# Tuning a minibinder against a dioxygenase ferredoxin subunit

The target was the ferredoxin subunit of bifunctional 3-phenylpropionate/cinnamic acid dioxygenase: MSTTSTDIRVAEAGGIEDGEALRVPAEETGHGDAIAVFHDDGTYYALDDTCTHGQASLSEGWIENGEVECPLHSARFCLRSGEPQCMPATLAQRTHRVEVRDGGIWLHAGVDA

The starting binder had 64 residues: GDTYESLSPREKLAMRIYLSIREEFPGLSSREALRRAWLIAWFFLSAEERRRFLRVARAYARAQ

A model of the two together, with the target as the first chain:
């Protein structure tokens, strides 16, 4: 296992309530987009925050059953894989590795989950 | 923190919409009723107001 300088502690363990997300600004990670970190039923996920057409933040979406729903077009994405769950999306959202360790939630921006 | 009493009148309206959906459609889960209220609230609450509304509504649902 490798620890790198790109690790960012974004919250305390438990600091994102079940069914909620945290938006991590691009400025904090150096990544080209903000990253949404989601908590769904005890598991954490991270996806690029911008929905496929660029008008909505997925961190403000509805989280349910391992998916996030964007309200503007009812687009749904799998939190684990980033894959779209309904038409018309053809590209997955970029995933990022998230781990819980040392009492914190750690984001590895740009490192695929 | 955020309680029903701390909500603005607009945020309280969203809470009332949520509760009305639960009452009118008793076969819906609390989560689905909340999702419907969240969709309606999108048209009249800001992003921060929506976050406050959801936190209060989820706490209410857990206490039931």
């Amino acid at each position: 296992m490798s620890t790198t300088s790109t690790d960012i502690r974004v919250a305390e363990a438990g600091g994102i309530e079940d069914g909620e997300a945290l938006r991590v600004p691009a400025e904090e990670t150096g990544h080209g987009d903000a990253i949404a970190v989601f908590h769904d039923d005890g598991t954490y996920y991270a996806l690029d925050d911008t929905c496929t057409h660029g008008q909505a933040s997925l961190s403000e979406g509805w989280i349910e059953n391992g998916e996030v729903e964007c309200p503007l077009h009812s687009a749904r994405f799998c939190l684990r894989s980033g894959e779209p769950q309904c038409m018309p999306a053809t590209l997955a959202q970029r995933t990022h590795r998230v781990e819980v360790r040392d009492g914190g939630i750690w984001l590895h921006a740009g490192v695929d989950a | 923190g955020d309680t029903y009493e701390s909500l603005s009148p607009r945020e309280k309206l969203a809470m009332r919409i949520y509760l009305s959906i639960r009452e009118e459609f008793p076969g819906l889960s609390s989560r689905e009723a909340l999702r419907r209220a969240w969709l309606i609230a999108w048209f009249f609450l800001s992003a921060e107001e929506r976050r406050r509304f959801l936190r209060v509504a989820r706490a209410y649902a857990r206490a039931q």

Nothing was measured; all structures and outcomes were computed predictions.

The target's site combined nonpolar surface (Trp62, Pro71, Leu72) with acidic side chains (Glu20, Glu60, Glu64, Glu69). Initially, the binder's helix 2 supplied the packing, while helix 3 reached Glu20 and Glu60 with arginines. Each step swapped residues in the incumbent, the best binder so far.

## Step 1: Arg31Ser, Leu34Tyr, Trp38Tyr

Helix 2 received serine in place of Arg31 and tyrosines in place of Leu34 and Trp38. On the target, Arg31 had touched Glu64, Leu34 had touched Trp62, and Trp38 had covered Gly61, Trp62 and Pro71.

The modelled complex appeared far more stable, and the variant became the incumbent. In a shifted pose, Ser31 hydrogen-bonded to target Glu69, Tyr34 to the backbone of Glu60, and Tyr38 to Glu60. Combining hydroxyls with packing plausibly suited this partly acidic surface, though no swap was isolated.

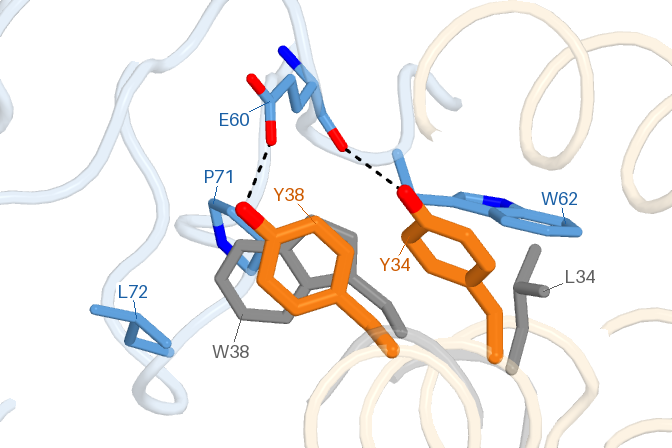
Trp38Tyr and Leu34Tyr near target Glu60, Trp62, Pro71 and Leu72, with the old binder overlaid on the new pose (old side chains gray, new orange, target blue). Each close-up shows one of several predicted models, with close polar atoms joined by dashes; the discussion ignores those that don't recur across predictions.

## Step 2: Ser31Lys, Ala47His, Ala57Trp

Lysine went in place of Ser31, the partner of target Glu69. Helix 3 took histidine in place of Ala47 and tryptophan in place of Ala57, which had grazed target Glu60 and Trp62 respectively.

Against the incumbent, predicted binding was judged far worse. Lys31 formed a salt bridge with Glu69, but helix 2 lost packing on target Pro71 and Leu72, perhaps outweighing it.

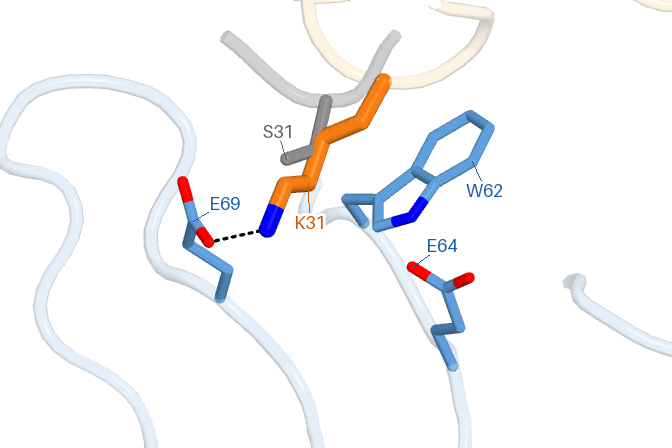
Ser31Lys beside target Trp62, Glu64 and Glu69.

## Step 3: Tyr38Asn, Leu39Phe, Ala47Leu

This step put asparagine in place of Tyr38, phenylalanine in place of Leu39 and leucine in place of Ala47. Tyr38 and Leu39 had both rested against target Leu72.

The binder's hold was predicted to loosen greatly. No reliable pose emerged, so the missing tyrosine ring was only a suspect.

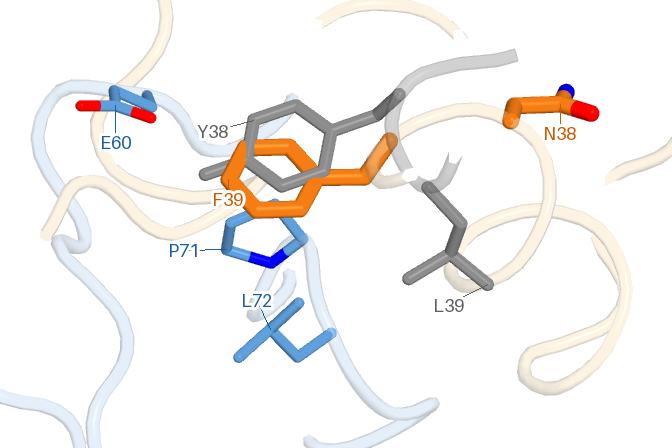
Tyr38Asn and Leu39Phe overlaid on the earlier pose, near target Glu60, Pro71 and Leu72.

## Step 4: Trp42Ile, Arg58Met, Tyr60Trp

The binder took isoleucine in place of Trp42, methionine in place of Arg58 and tryptophan in place of Tyr60. Only Arg58 had made steady contact, with target Gly19, Trp62 and the Ile63 backbone.

The swaps appeared to boost computed binding and were kept. Met58 packed against those same residues, while Ile42 and Trp60 made no lasting contact, suggesting a role for nonpolar packing at 58 without isolating it.

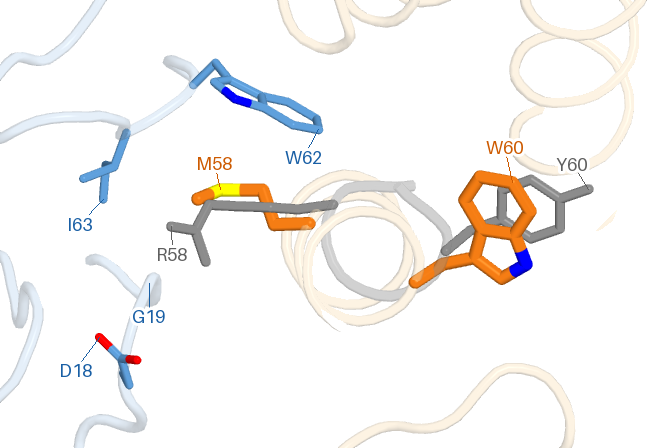
Arg58Met and Tyr60Trp with target Asp18, Gly19, Trp62 and Ile63.

## Step 5: Arg22Ile, Tyr34Arg, Leu39Arg

Isoleucine went in place of Arg22, a helix 1 residue without steady target contact. Arginines went in place of Tyr34 and Leu39, which had leaned on target Trp62 and Leu72 respectively.

The modelled complex appeared far less stable, and its pose was uncertain. Charged groups may have suited those nonpolar partners poorly.

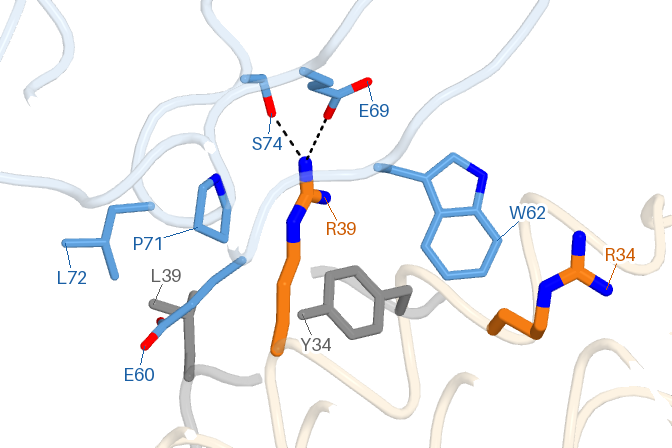
Tyr34Arg and Leu39Arg with target Glu60, Trp62, Pro71 and Leu72.

## Step 6: Glu32Asp, Ala47Met, Arg51Trp

Next came aspartate in place of Glu32, methionine in place of Ala47 and tryptophan in place of Arg51. Glu32 had sat near target Glu69, while Arg51 had bonded to target Ser59 and Glu60.

Predicted binding was judged far worse. No dependable pose was found, though losing the salt bridge from Arg51 to Glu60 could have contributed.

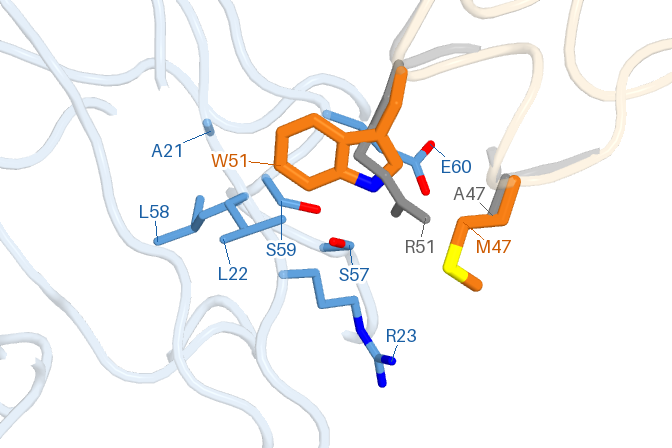
Arg51Trp and Ala47Met overlaid on the earlier pose, near target Arg23, Ser59 and Glu60.

## Step 7: Tyr18Trp, Ala47Tyr, Leu54Phe

The swaps were tryptophan in place of Tyr18, tyrosine in place of Ala47 and phenylalanine in place of Leu54. Only Leu54, in helix 3, had packed closely, against target Glu60, Gly61 and Trp62.

The hold was expected to loosen sharply. Tyr47 reached target Arg23, Ser59 and Glu60, but binder positions 50 and 54 lost packing on Glu60. The added bulk may have disturbed the fit.

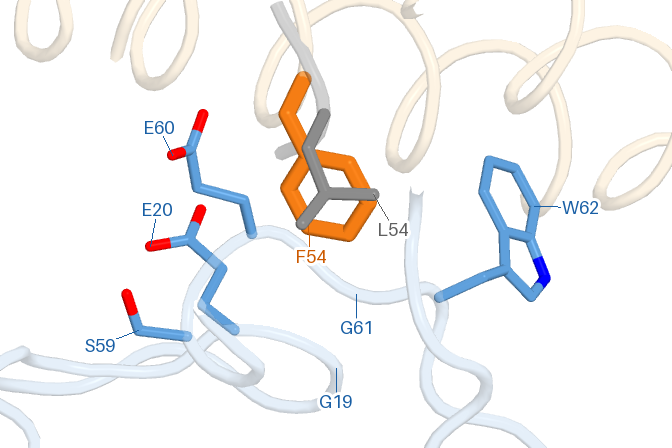
Leu54Phe beside target Glu60, Gly61 and Trp62.

## Step 8: Leu54Ile

Isoleucine went in place of Leu54, over target Glu60, Gly61 and Trp62.

This swap appeared to boost computed binding and was carried forward. Ile54 kept the same partners, while binder Arg62 gained packing on target Gly19 and Arg51 lost contact with target Ser59. Branching nearer the backbone perhaps fitted better, but the contacts gave no clear explanation.

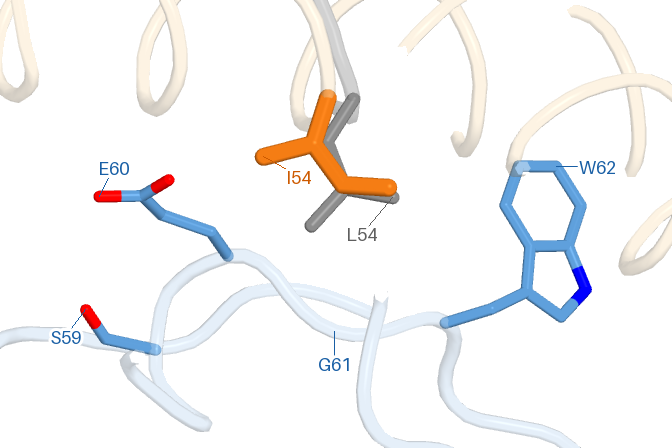
Leu54Ile beside target Ser59, Glu60, Gly61 and Trp62.

## Step 9: Ser31Asn, Tyr38Met, Ala57Trp

The binder took asparagine in place of Ser31, methionine in place of Tyr38 and tryptophan in place of Ala57. Ser31 and Tyr38 had hydrogen-bonded to target Glu69 and Glu60 respectively.

The modelled complex appeared far less stable, with no trustworthy pose. Removing both hydroxyls was a plausible cause.

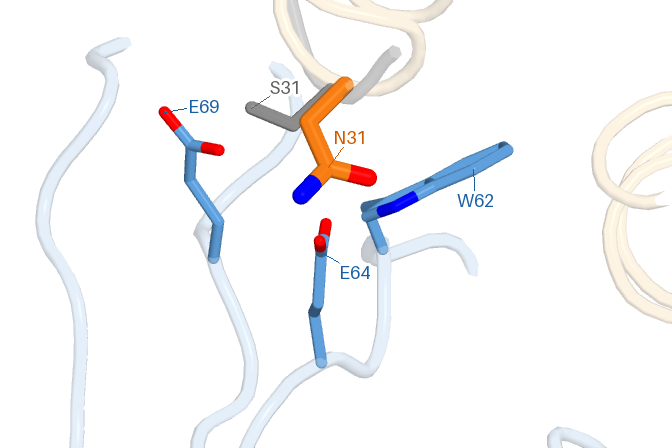
Ser31Asn overlaid on the earlier pose, near target Trp62, Glu64 and Glu69.

## Step 10: Met58Arg

Arginine returned in place of Met58, which had lain against target Gly19, Trp62 and Ile63.

Predicted binding was judged far worse. Arg58 kept those partners and even added salt bridges to target Asp18 and Asp40, so its contacts alone did not explain the drop. Stripping water from a charged group may have cost more than the bridges repaid.

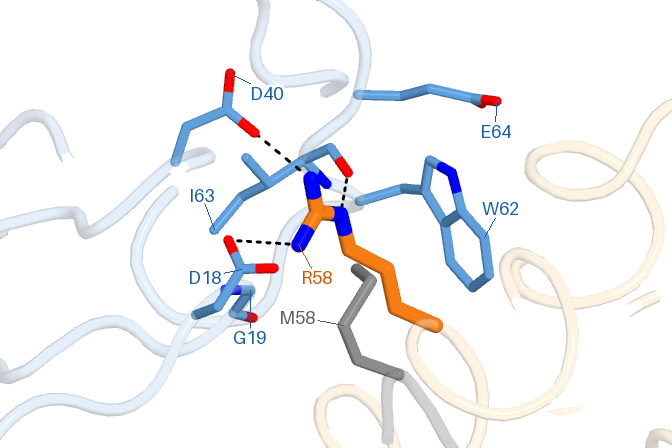
Met58Arg among target Asp18, Gly19, Asp40, Trp62 and Ile63.

## Step 11: Ser31Arg, Tyr38Arg, Ala47Lys

Arginines went in place of Ser31 and Tyr38, the partners of target Glu69 and Glu60, and lysine in place of Ala47.

The hold was predicted to loosen greatly. Arg31 paired with Glu69 but approached target Arg76, while Arg38 merely brushed target Pro71. Repulsion and lost aromatic packing probably outweighed the new attraction.

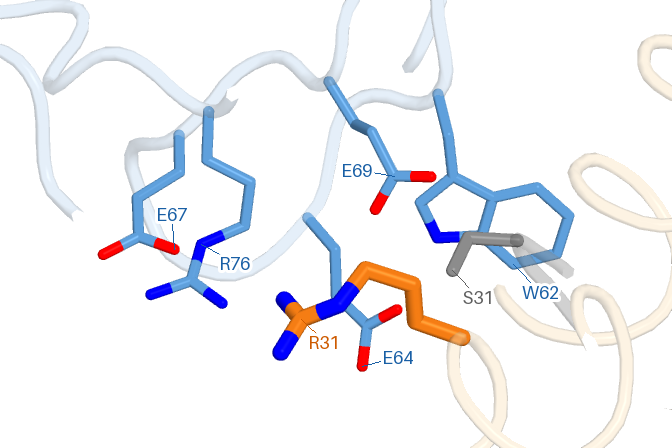
Ser31Arg near target Trp62, Glu69 and Arg76.

## Step 12: Arg62Gln

Glutamine went in place of Arg62, late in helix 3. The arginine had formed salt bridges with target Asp18 and Asp40 and hydrogen-bonded to the Ile63 backbone.

The swap appeared to compromise computed binding. Gln62 made no lasting contact, suggesting that this acidic patch rewarded arginine's charge and reach.

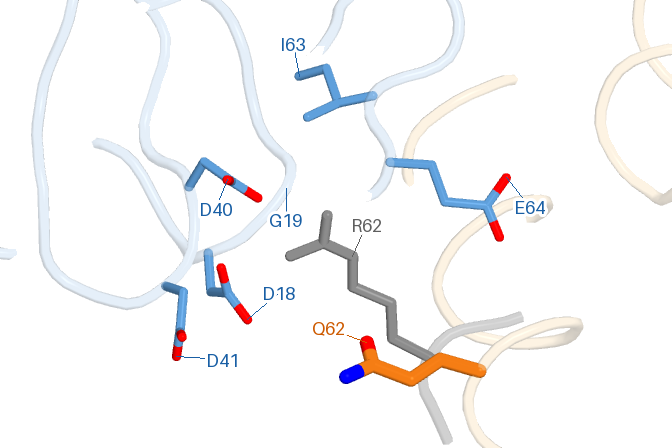
Arg62Gln near target Asp18, Gly19, Asp40 and Ile63.

## Step 13: Ser31Met, Tyr34Phe, Ala47Gly

This step put methionine in place of Ser31, phenylalanine in place of Tyr34 and glycine in place of Ala47. The old hydroxyls had bonded to target Glu69 and the Glu60 backbone.

The modelled complex appeared far less stable. Met31 and Phe34 still touched target Trp62, but without those hydrogen bonds. Packing alone seemed insufficient, although glycine might also have weakened helix 3.

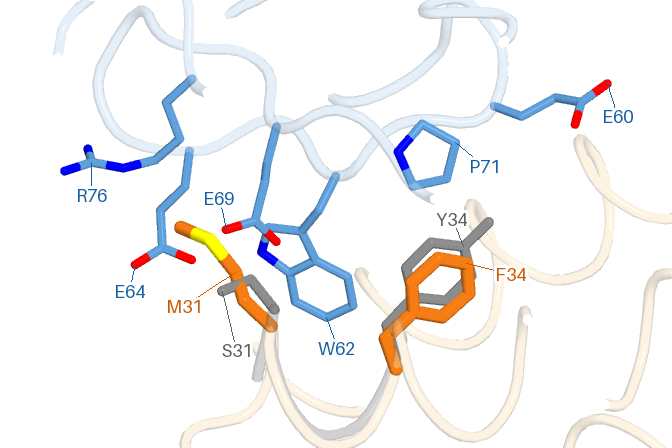
Ser31Met and Tyr34Phe near target Glu60, Trp62 and Glu69.

## Step 14: Ser30Val, Arg50Lys, Met58Tyr

The swaps were valine in place of Ser30, lysine in place of Arg50 and tyrosine in place of Met58. Ser30 and Met58 had touched target Trp62, and Arg50 had paired with target Glu60.

Predicted binding was judged far worse. Crowding around Trp62 was conceivable, but the pose was too uncertain to tell.

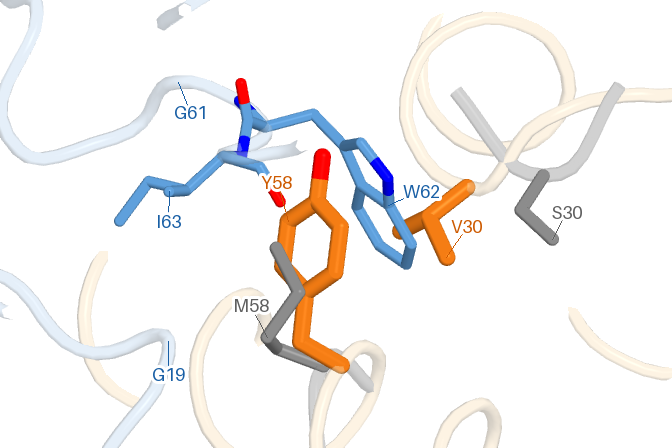
Met58Tyr and Ser30Val overlaid on the earlier pose, near target Gly19, Trp62 and Ile63.

## Step 15: Met58Lys

Lysine went in place of Met58, the neighbor of target Gly19, Trp62 and Ile63.

The hold was expected to loosen sharply. Lys58 hydrogen-bonded to the Gly19 backbone but left Ile63, and binder Arg62 lost its bridge to target Asp40. As with arginine, positive charge seemed ill suited to position 58.

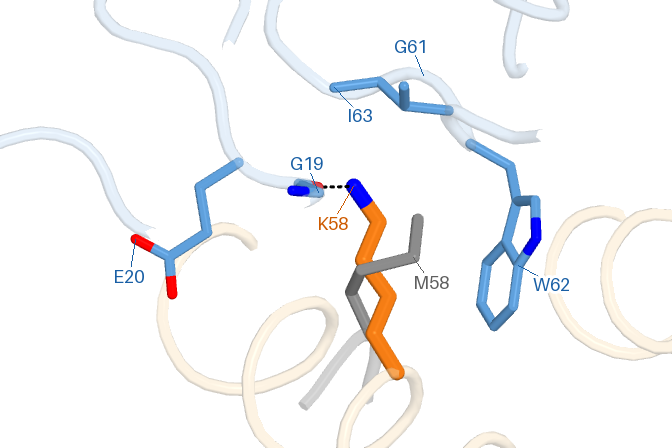
Met58Lys beside target Gly19, Trp62 and Ile63.

## Step 16: Ser30Ala, Tyr34Glu, Arg55Glu

The binder took alanine in place of Ser30 and glutamates in place of Tyr34 and Arg55. Ser30 and Tyr34 had touched target Trp62, and Arg55 had touched target Glu20.

Together, the swaps appeared to compromise computed binding severely, leaving no reliable pose. The new carboxylates were probably repelled by the acidic site.

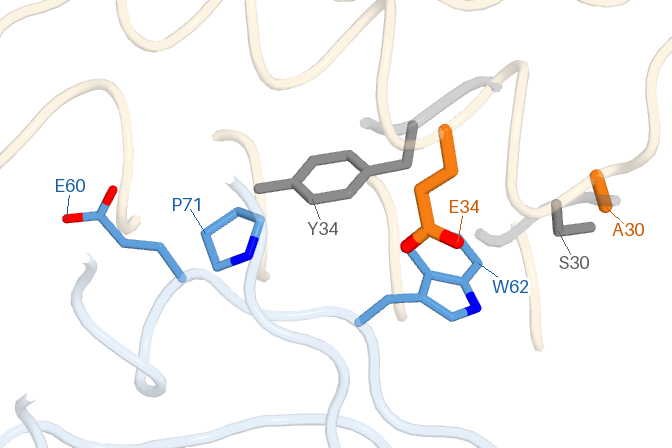
Tyr34Glu and Ser30Ala overlaid on the earlier pose, near target Glu60, Trp62 and Pro71.

## Step 17: Tyr18Gln

Helix 1 received glutamine in place of Tyr18, which had only grazed target Trp62.

The modelled complex appeared far less stable. Gln18 made no steady target contact, a change too small to explain the result. Tyr18 may instead have supported the binder's own fold.

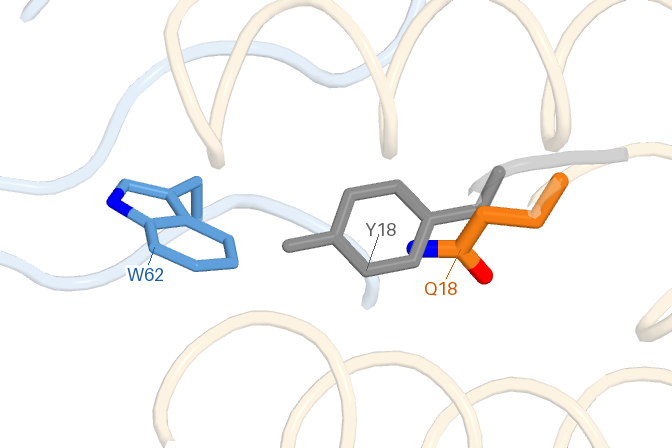
Tyr18Gln with target Trp62.

## The final design

The best design came from step 8 and retained the swaps of steps 1 and 4. It was predicted to bind far better than the start.

Its sequence was: GDTYESLSPREKLAMRIYLSIREEFPGLSSSEAYRRAYLIAIFFLSAEERRRFIRVAMAWARAQ

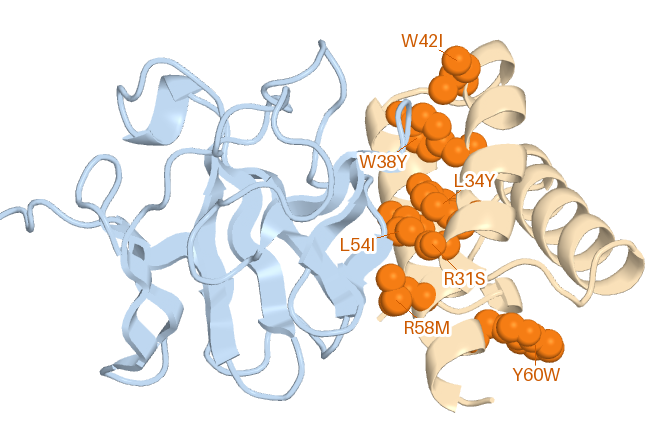
The final complex, with the target pale blue, the binder pale orange and side chains differing from the start as orange spheres.

## What the target wanted from a binder

The predictions favored close packing around target Trp62, bordered by polar bonds. On helix 2, that meant small Ser30 and Ser31 against Trp62, with Ser31 bonding to target Glu69. Tyr34 and Tyr38 supplied rings for packing and hydroxyls for target Glu60, while Arg35 and Leu39 covered target Pro71 and Leu72.

On helix 3, the predictions favored nonpolar Ile54 and Met58, flanked by arginines: Arg50 and Arg51 for target Glu60, Arg55 beside Glu20, and Arg62 for Asp18 and Asp40. Single swaps supported Ile54, Met58, Arg62 and helix 1's Tyr18; the other preferences rested on combined swaps or contacts alone.

The predictions argued against positive charge at binder position 58 and glutamine at 18 or 62. Less directly, they disfavored losing the hydroxyls at 31, 34 and 38, adding bulk at 54, or facing the site with more acidic residues. Extra salt bridges alone did not ensure better predicted binding.